The site on this DUF4258 domain-containing protein from Thermoproteota mixes exposed hydrophobic side chains with polar strands and a highly charged tail. A nanobody must cover the greasy patches without leaving nearby polar groups buried and unpaired. All structures here are predicted, and the binding outcomes are computed from them, not measured.

Target: MSVEKCISKPGAVTVSLVEGYIQVNNNTPCHLHVKALEVEHTITTLVYEPGSIEPTKSAKRHIRERINVDAVIPPGDRLRIYFGPHENVDRVVVIVGDEYGREYRIVTPIVRFEEEEKGKE

Starting nanobody: EVQLVESGGGLVQPGGSLRLSCAASGGTFSSYAMGWFRQAPGKEREFVAAIKLRSGKTAYADSVKGRFTISADNSKNTAYLQMNSLKPEDTAVYYCAKLDDNVFTDWGQGTLVTVSS

A model of the two together, with the target as the first chain:
Amino acid sequence: MSVEKCISKPGAVTVSLVEGYIQVNNNTPCHLHVKALEVEHTITTLVYEPGSIEPTKSAKRHIRERINVDAVIPPGDRLRIYFGPHENVDRVVVIVGDEYGREYRIVTPIVRFEEEEKGKE
Amino acid sequence: EVQLVESGGGLVQPGGSLRLSCAASGGTFSSYAMGWFRQAPGKEREFVAAIKLRSGKTAYADSVKGRFTISADNSKNTAYLQMNSLKPEDTAVYYCAKLDDNVFTDWGQGTLVTVSS
């Protein structure tokens, strides 16, 4: 079975964020060679006008980082990669390779639900 | 094991509306959410929306915020995606999925939405 067929289902590879780690789960019957992760996250920057000491607005900036991994995940197994603080991670793209040197991109959006607000009274 | 059945796809004009349904059956429904992803030909999969069935908390992709609304009927274990103000770039196969602890565990076969005149 080719790598492309192994990963064809939407849930073949899933990602979790666990205590500063990015966890990659291989839910396929195949050994998957993970070459890299591409991590997209958003930061907020303050914008100043010339001659002002107060910010006039803030802006969102999307950052994309590549983490070289080069590891094989056995069927049904997982891999954890330390990333650090991840509250602004928007998605992780898992880069999987085959024996011919081809790369396959598996986009795994990070679902963030609204948080329960504590102490609101 | 959860079975997911999507319905409601079809052809619609730009600016039109469609409502997708995803009925879940089988398995256990403990602390999970349901949602949609989409994939257009030659493009990567894209998260669309999700809802936690117990709390009603939602999440939306920026590209659909304000146009799409996700909801659920817990008595039927069914999630709905109301899609308004549809654009040609919304054309894709829409996949329903179940999340368990933020991990997508089960997926439907998909329903095609085509936005074209």

Numbering is sequential along each chain, not by an antibody scheme. Changes are always in the binder, and each trial is compared with the reference, the best design so far. Initially, the binder's A33, A50, K52, K57 and A59 surround target F113, while its framework covers target P10, P109 and V111.

## Trial 1

The A50F, I51E, K57Y, N102V variant's predicted grip is far looser than before. No reliable pose emerges. A50 and K57 both touch target F113 in the reference, so two new rings may crowd it, though any of the changes could be responsible.

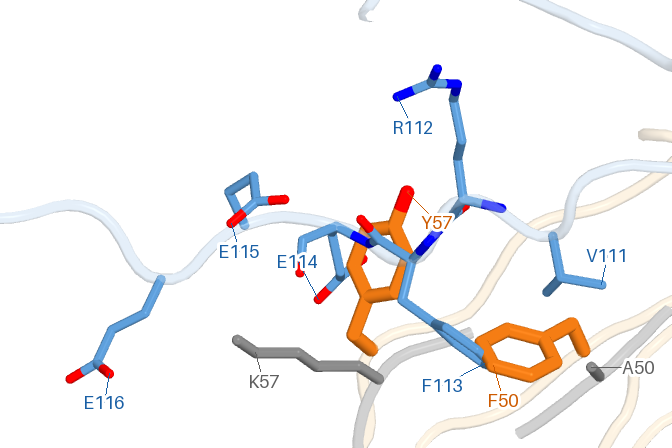
K57Y and A50F overlaid on the earlier pose near target V111 to E116, with old side chains gray, new ones orange and target residues blue. In every panel, a dashed line is a polar contact in that particular model; the discussion ignores those that don't recur across predictions.

## Trial 2

With K57R, D100K, V103I and T105S, predicted affinity is higher. In CDR3, V103 only grazes the target, whereas I103 packs against target L17 and I110, plausibly helped by its extra carbon. R57 keeps the contact with target F113, and positions 100 and 105 remain uninvolved. Binder N102 also gains a backbone hydrogen bond with target V111. All four changes enter the reference, with credit unresolved.

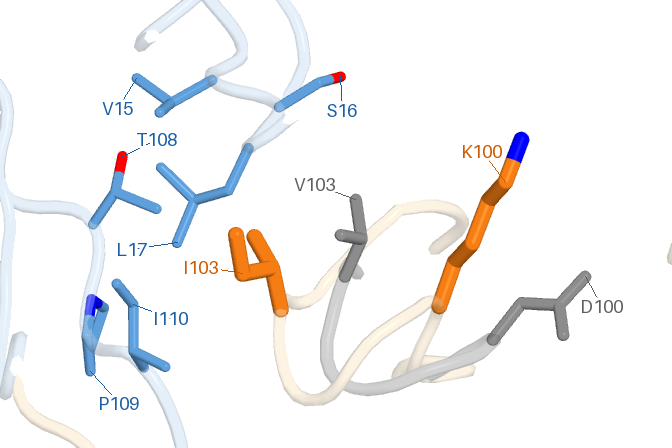
V103I and D100K near target L17 and I110, with the old binder overlaid on the new pose.

## Trial 3

With A33G, R57K and I103V, binding drops sharply in the model. G33 loses target F113, and V103 loses L17 and I110. K57 forms a salt bridge with target E115, but binder E44 loses its own with target R105. Lost hydrophobic packing may contribute. The reference stays.

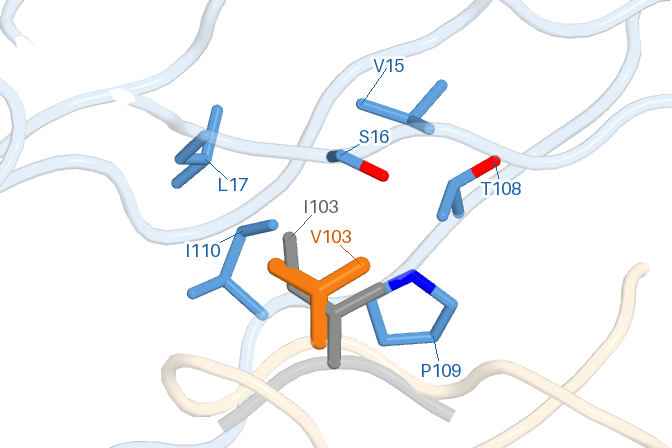
I103V near target L17 and I110.

## Trial 4

T28N, A33G and L53T together are expected to raise affinity. G33 again gives up target F113, N28 makes no lasting contact, and T53 only brushes target E121. The pose shifts: framework F37 gains packing on target G11, T14 and P109, while binder E44 loses its salt bridge and R45 loses backbone hydrogen bonds. The new seating may explain the gain. All three carry forward, so A33G alone need not be damaging.

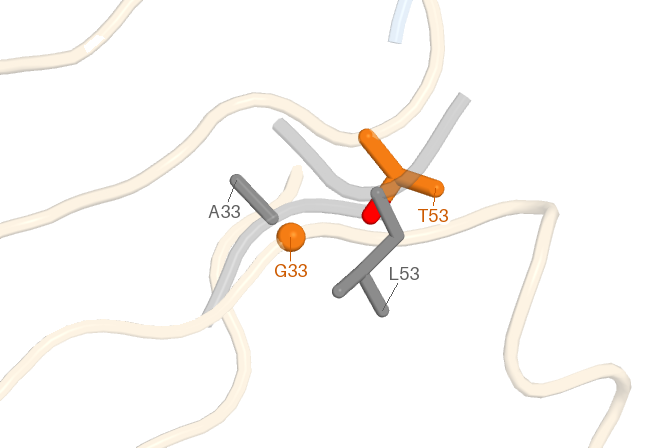
A33G and L53T, with the old binder overlaid on the new pose and no target residue close enough to draw.

## Trial 5

In this binder, S31G, T53F and K100R boost predicted binding. The old residues each graze target E121, and none of the new ones has a steady partner. The contacts do not explain the gain. This variant becomes the reference.

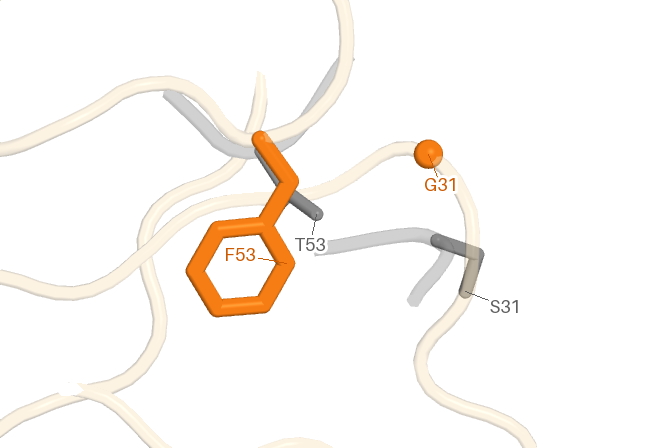
T53F and S31G, with no target residue close enough to draw.

## Trial 6

The modelled grip of the A50W, S55H, A59M variant is much looser. W50 keeps target F113 and hydrogen-bonds to the R112 backbone, but M59 loses F113, and H55 merely brushes target E121. The binder moves, and its F37 leaves target P10, G11 and T14. Bulk replacing the two alanines may lever the framework out of place.

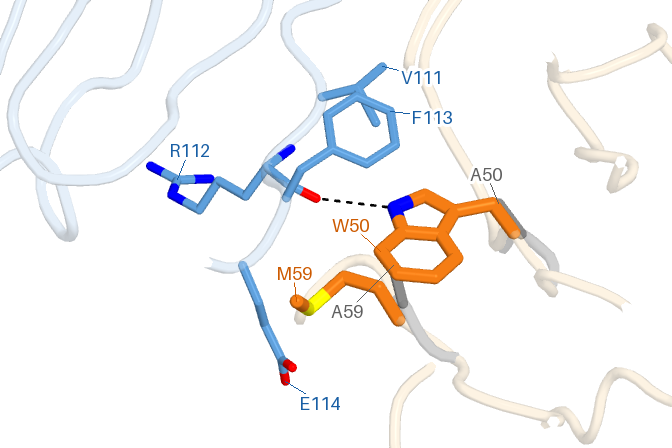
A50W and A59M near target V111 to E114, with the old binder overlaid on the new pose.

## Trial 7

For F53L, S55P and I103F, predicted affinity is far lower. Positions 53 and 55 have no steady contact before or after. I103, which now sits against target N25, G76 and R78, becomes a ring that also reaches D77, while binder F104 loses its packing on target N27. The ring may displace its neighbor, or proline may strain CDR2.

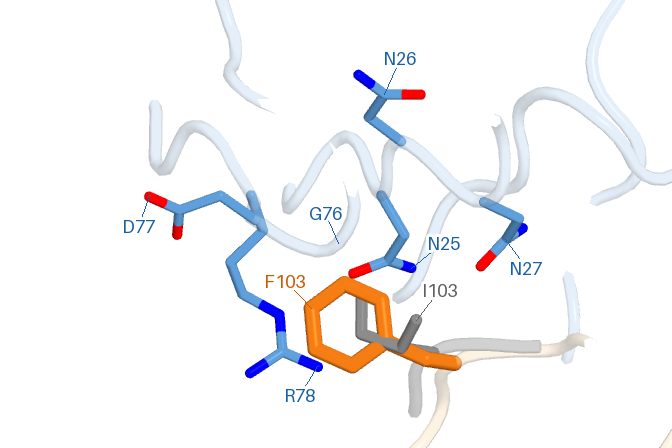
I103F near target N25, N27 and G76 to R78.

## Trial 8

With I51H and S55T, modelled binding rises. H51 gives up a marginal contact with target F113, and T55 gains an equally marginal one with target K120. These differences explain little, though an effect on CDR2 shape is possible. Both changes join the reference.

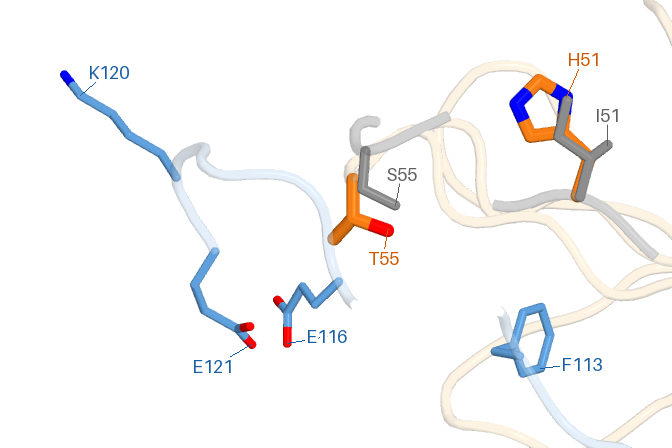
S55T and I51H near target F113, E116, K120 and E121.

## Trial 9

A50F with I103Y is expected to lower affinity greatly. F50 adds target V111 to its F113 contact. Y103 keeps target N25 and hydrogen-bonds to R78, but loses G76. As in trial 6, the pose shifts and binder F37 leaves target P10, G11 and T14. Both variants put a ring at position 50, suggesting that its local gains cost framework packing.

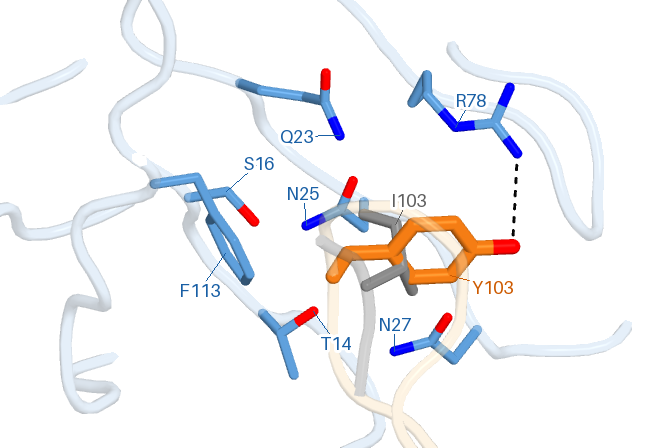
I103Y near target N25, N27 and R78, with the old binder overlaid on the new pose.

## Trial 10

Here K52L, N102F and F104V strongly reduce predicted binding. The pose is too uncertain to read. In the reference, K52 lies against target F113, N102 skims a largely polar surface, and F104 packs on target T14 and N27. Valine may be too small to replace that ring, and F102 may fit poorly among polar groups.

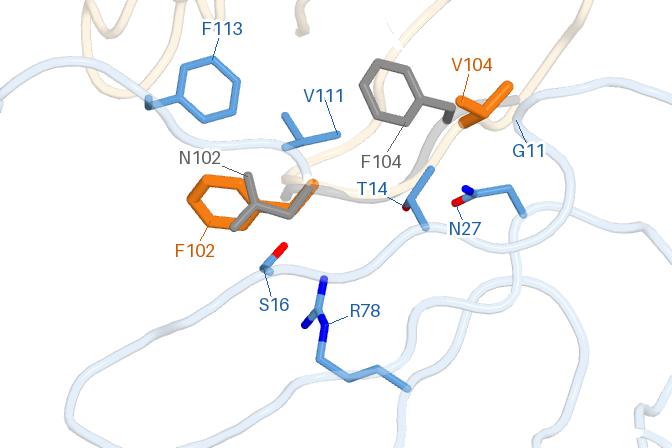
N102F and F104V overlaid on the earlier pose near target T14, S16, N27 and R78.

## Trial 11

The K52L, R57H, T58K variant's computed grip is far looser. L52 still packs on target F113. H57 touches target E115 but loses arginine's salt bridge to E116, as might be expected of a shorter, mostly neutral side chain. K58 loses the backbone hydrogen bond with target E114, and binder W107 loses one to target N27. Weaker pairing with the acidic tail is a plausible cause.

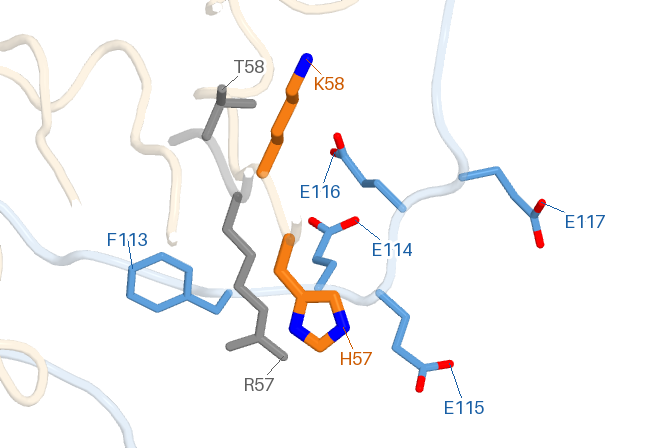
R57H and T58K along target F113 to E117.

## Trial 12

For T58K, A59T, L99I and I103L, predicted affinity is much lower. No dependable pose results. The reference's A59 and L99 both touch target F113, where branching close to the backbone could spoil the fit. L103 also reshapes the side chain facing target N25, and T58K recurs, so the cause stays open.

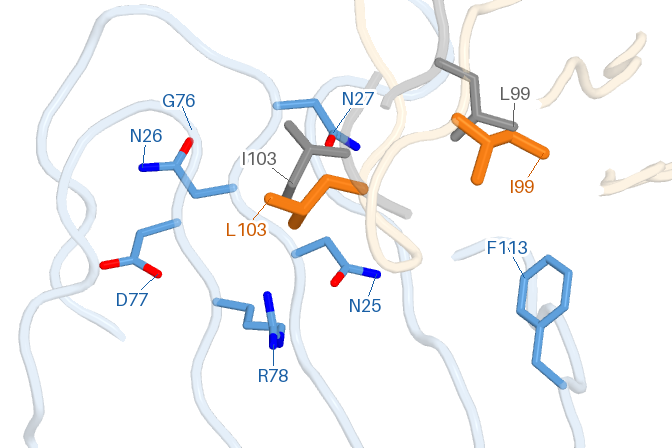
I103L and L99I near target N25, G76, R78 and F113.

## Trial 13

With K52F, R57K, I103L and F104W, binding falls steeply in the model. The binder has no convincing placement. Larger rings may crowd target F113 at position 52 and target T14 and N27 at 104. Lysine keeps the charge at 57 but may not reproduce arginine's pairing with target E116.

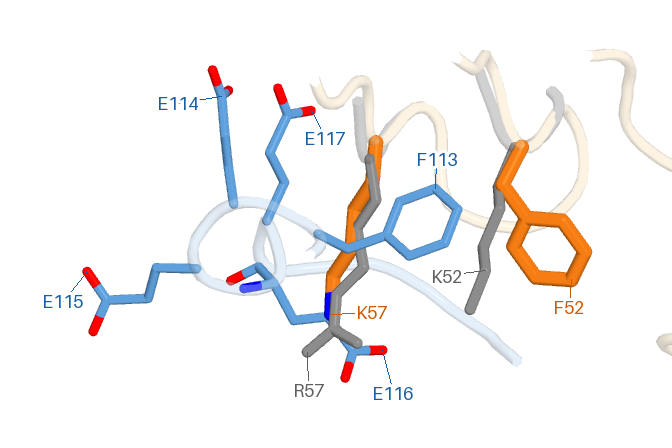
R57K and K52F overlaid on the earlier pose near target F113 to E117.

## Trial 14

R57K, A59L, D101Q and F104S are expected to weaken affinity greatly. Again the pose is unresolved. S104 removes the ring covering target T14 and N27, L59 adds bulk beside target F113, and K57 alters the partner of target E116. D101 binds target R78 through its backbone, but losing a negative charge near that arginine could also matter.

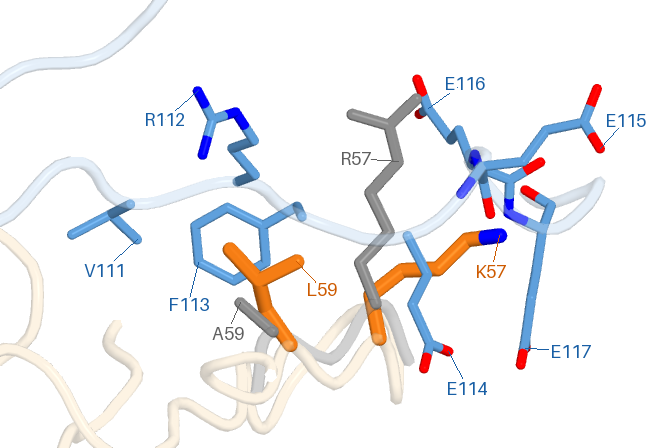
R57K and A59L overlaid on the earlier pose near target V111 to E117.

## Trial 15

In this binder, K52R, G56R, A59R and I103P sharply reduce predicted binding. No trustworthy pose is found. Although the target's tail is acidic, positions 52 and 59 face its hydrophobic F113, and 56 has no steady partner. Arginines may crowd this region, while proline could distort CDR3 beside target N25 and R78.

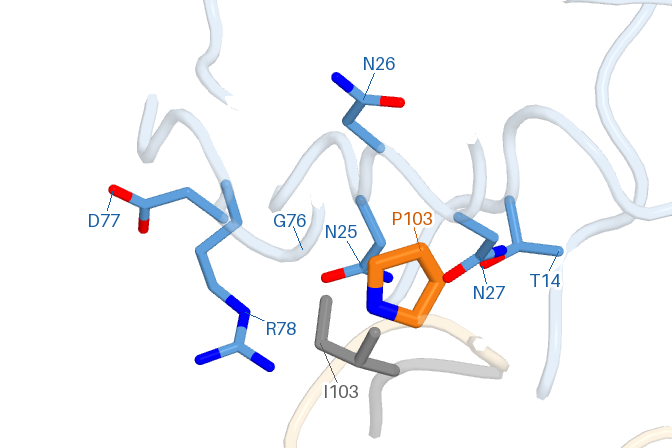
I103P overlaid on the earlier pose near target N25, G76 and R78.

## Trial 16

The T55S, G56E variant's predicted grip is about the same as before. S55 drops a faint contact with target K120, and E56, like glycine, finds no steady partner. Both positions seem peripheral. The reference stays.

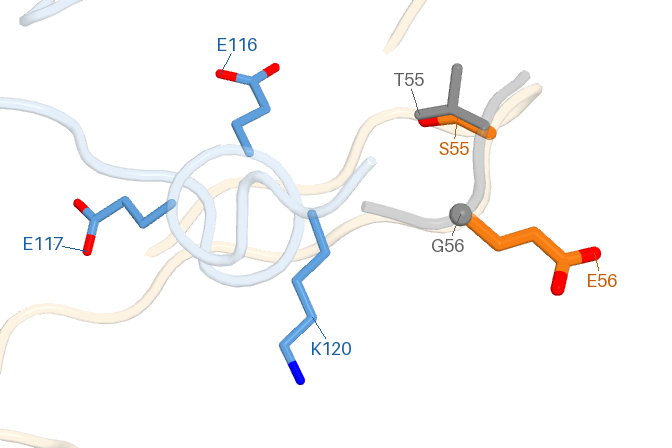
T55S and G56E near target E116, E117 and K120.

## What the target wants

The best design comes from trial 8 and carries T28N, S31G, A33G, I51H, L53F, S55T, K57R, D100R, V103I and T105S. Its interface is confidently modelled, and its predicted binding is far better than the start's.

Final nanobody: EVQLVESGGGLVQPGGSLRLSCAASGGNFSGYGMGWFRQAPGKEREFVAAHKFRTGRTAYADSVKGRFTISADNSKNTAYLQMNSLKPEDTAVYYCAKLRDNIFSDWGQGTLVTVSS

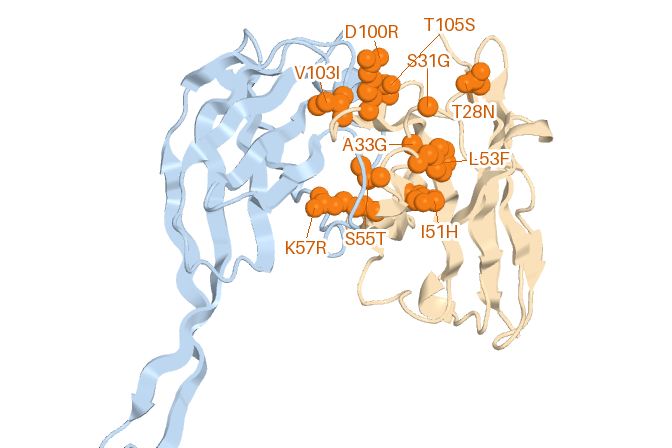
The final complex, with the target pale blue, the binder pale orange and side chains that differ from the start as orange spheres.

Every trial combines changes, so preferences at single positions are inferences. The predictions favor an aromatic framework face, with binder F37, Y95 and W107 over target K9 to G11 and T14, and binder F47 on target V111. Binder E44 adds a salt bridge to target R91, and binder R45 hydrogen-bonds to the target backbone at I7 and K9.

Around target F113, they favor small alanines at binder 50 and 59, with K52 and L99 completing the enclosure. Along the acidic tail, they favor binder R57 paired with target E116, and T58 bonded backbone to backbone with target E114. In CDR3, they favor isoleucine at 103 against target N25, G76 and R78, and phenylalanine at 104 against target T14 and N27.

The predictions disfavor bulk at 50 or 59, rings or proline at 103, resizing F104, and extra local contacts that come at the cost of binder F37's seat on the target.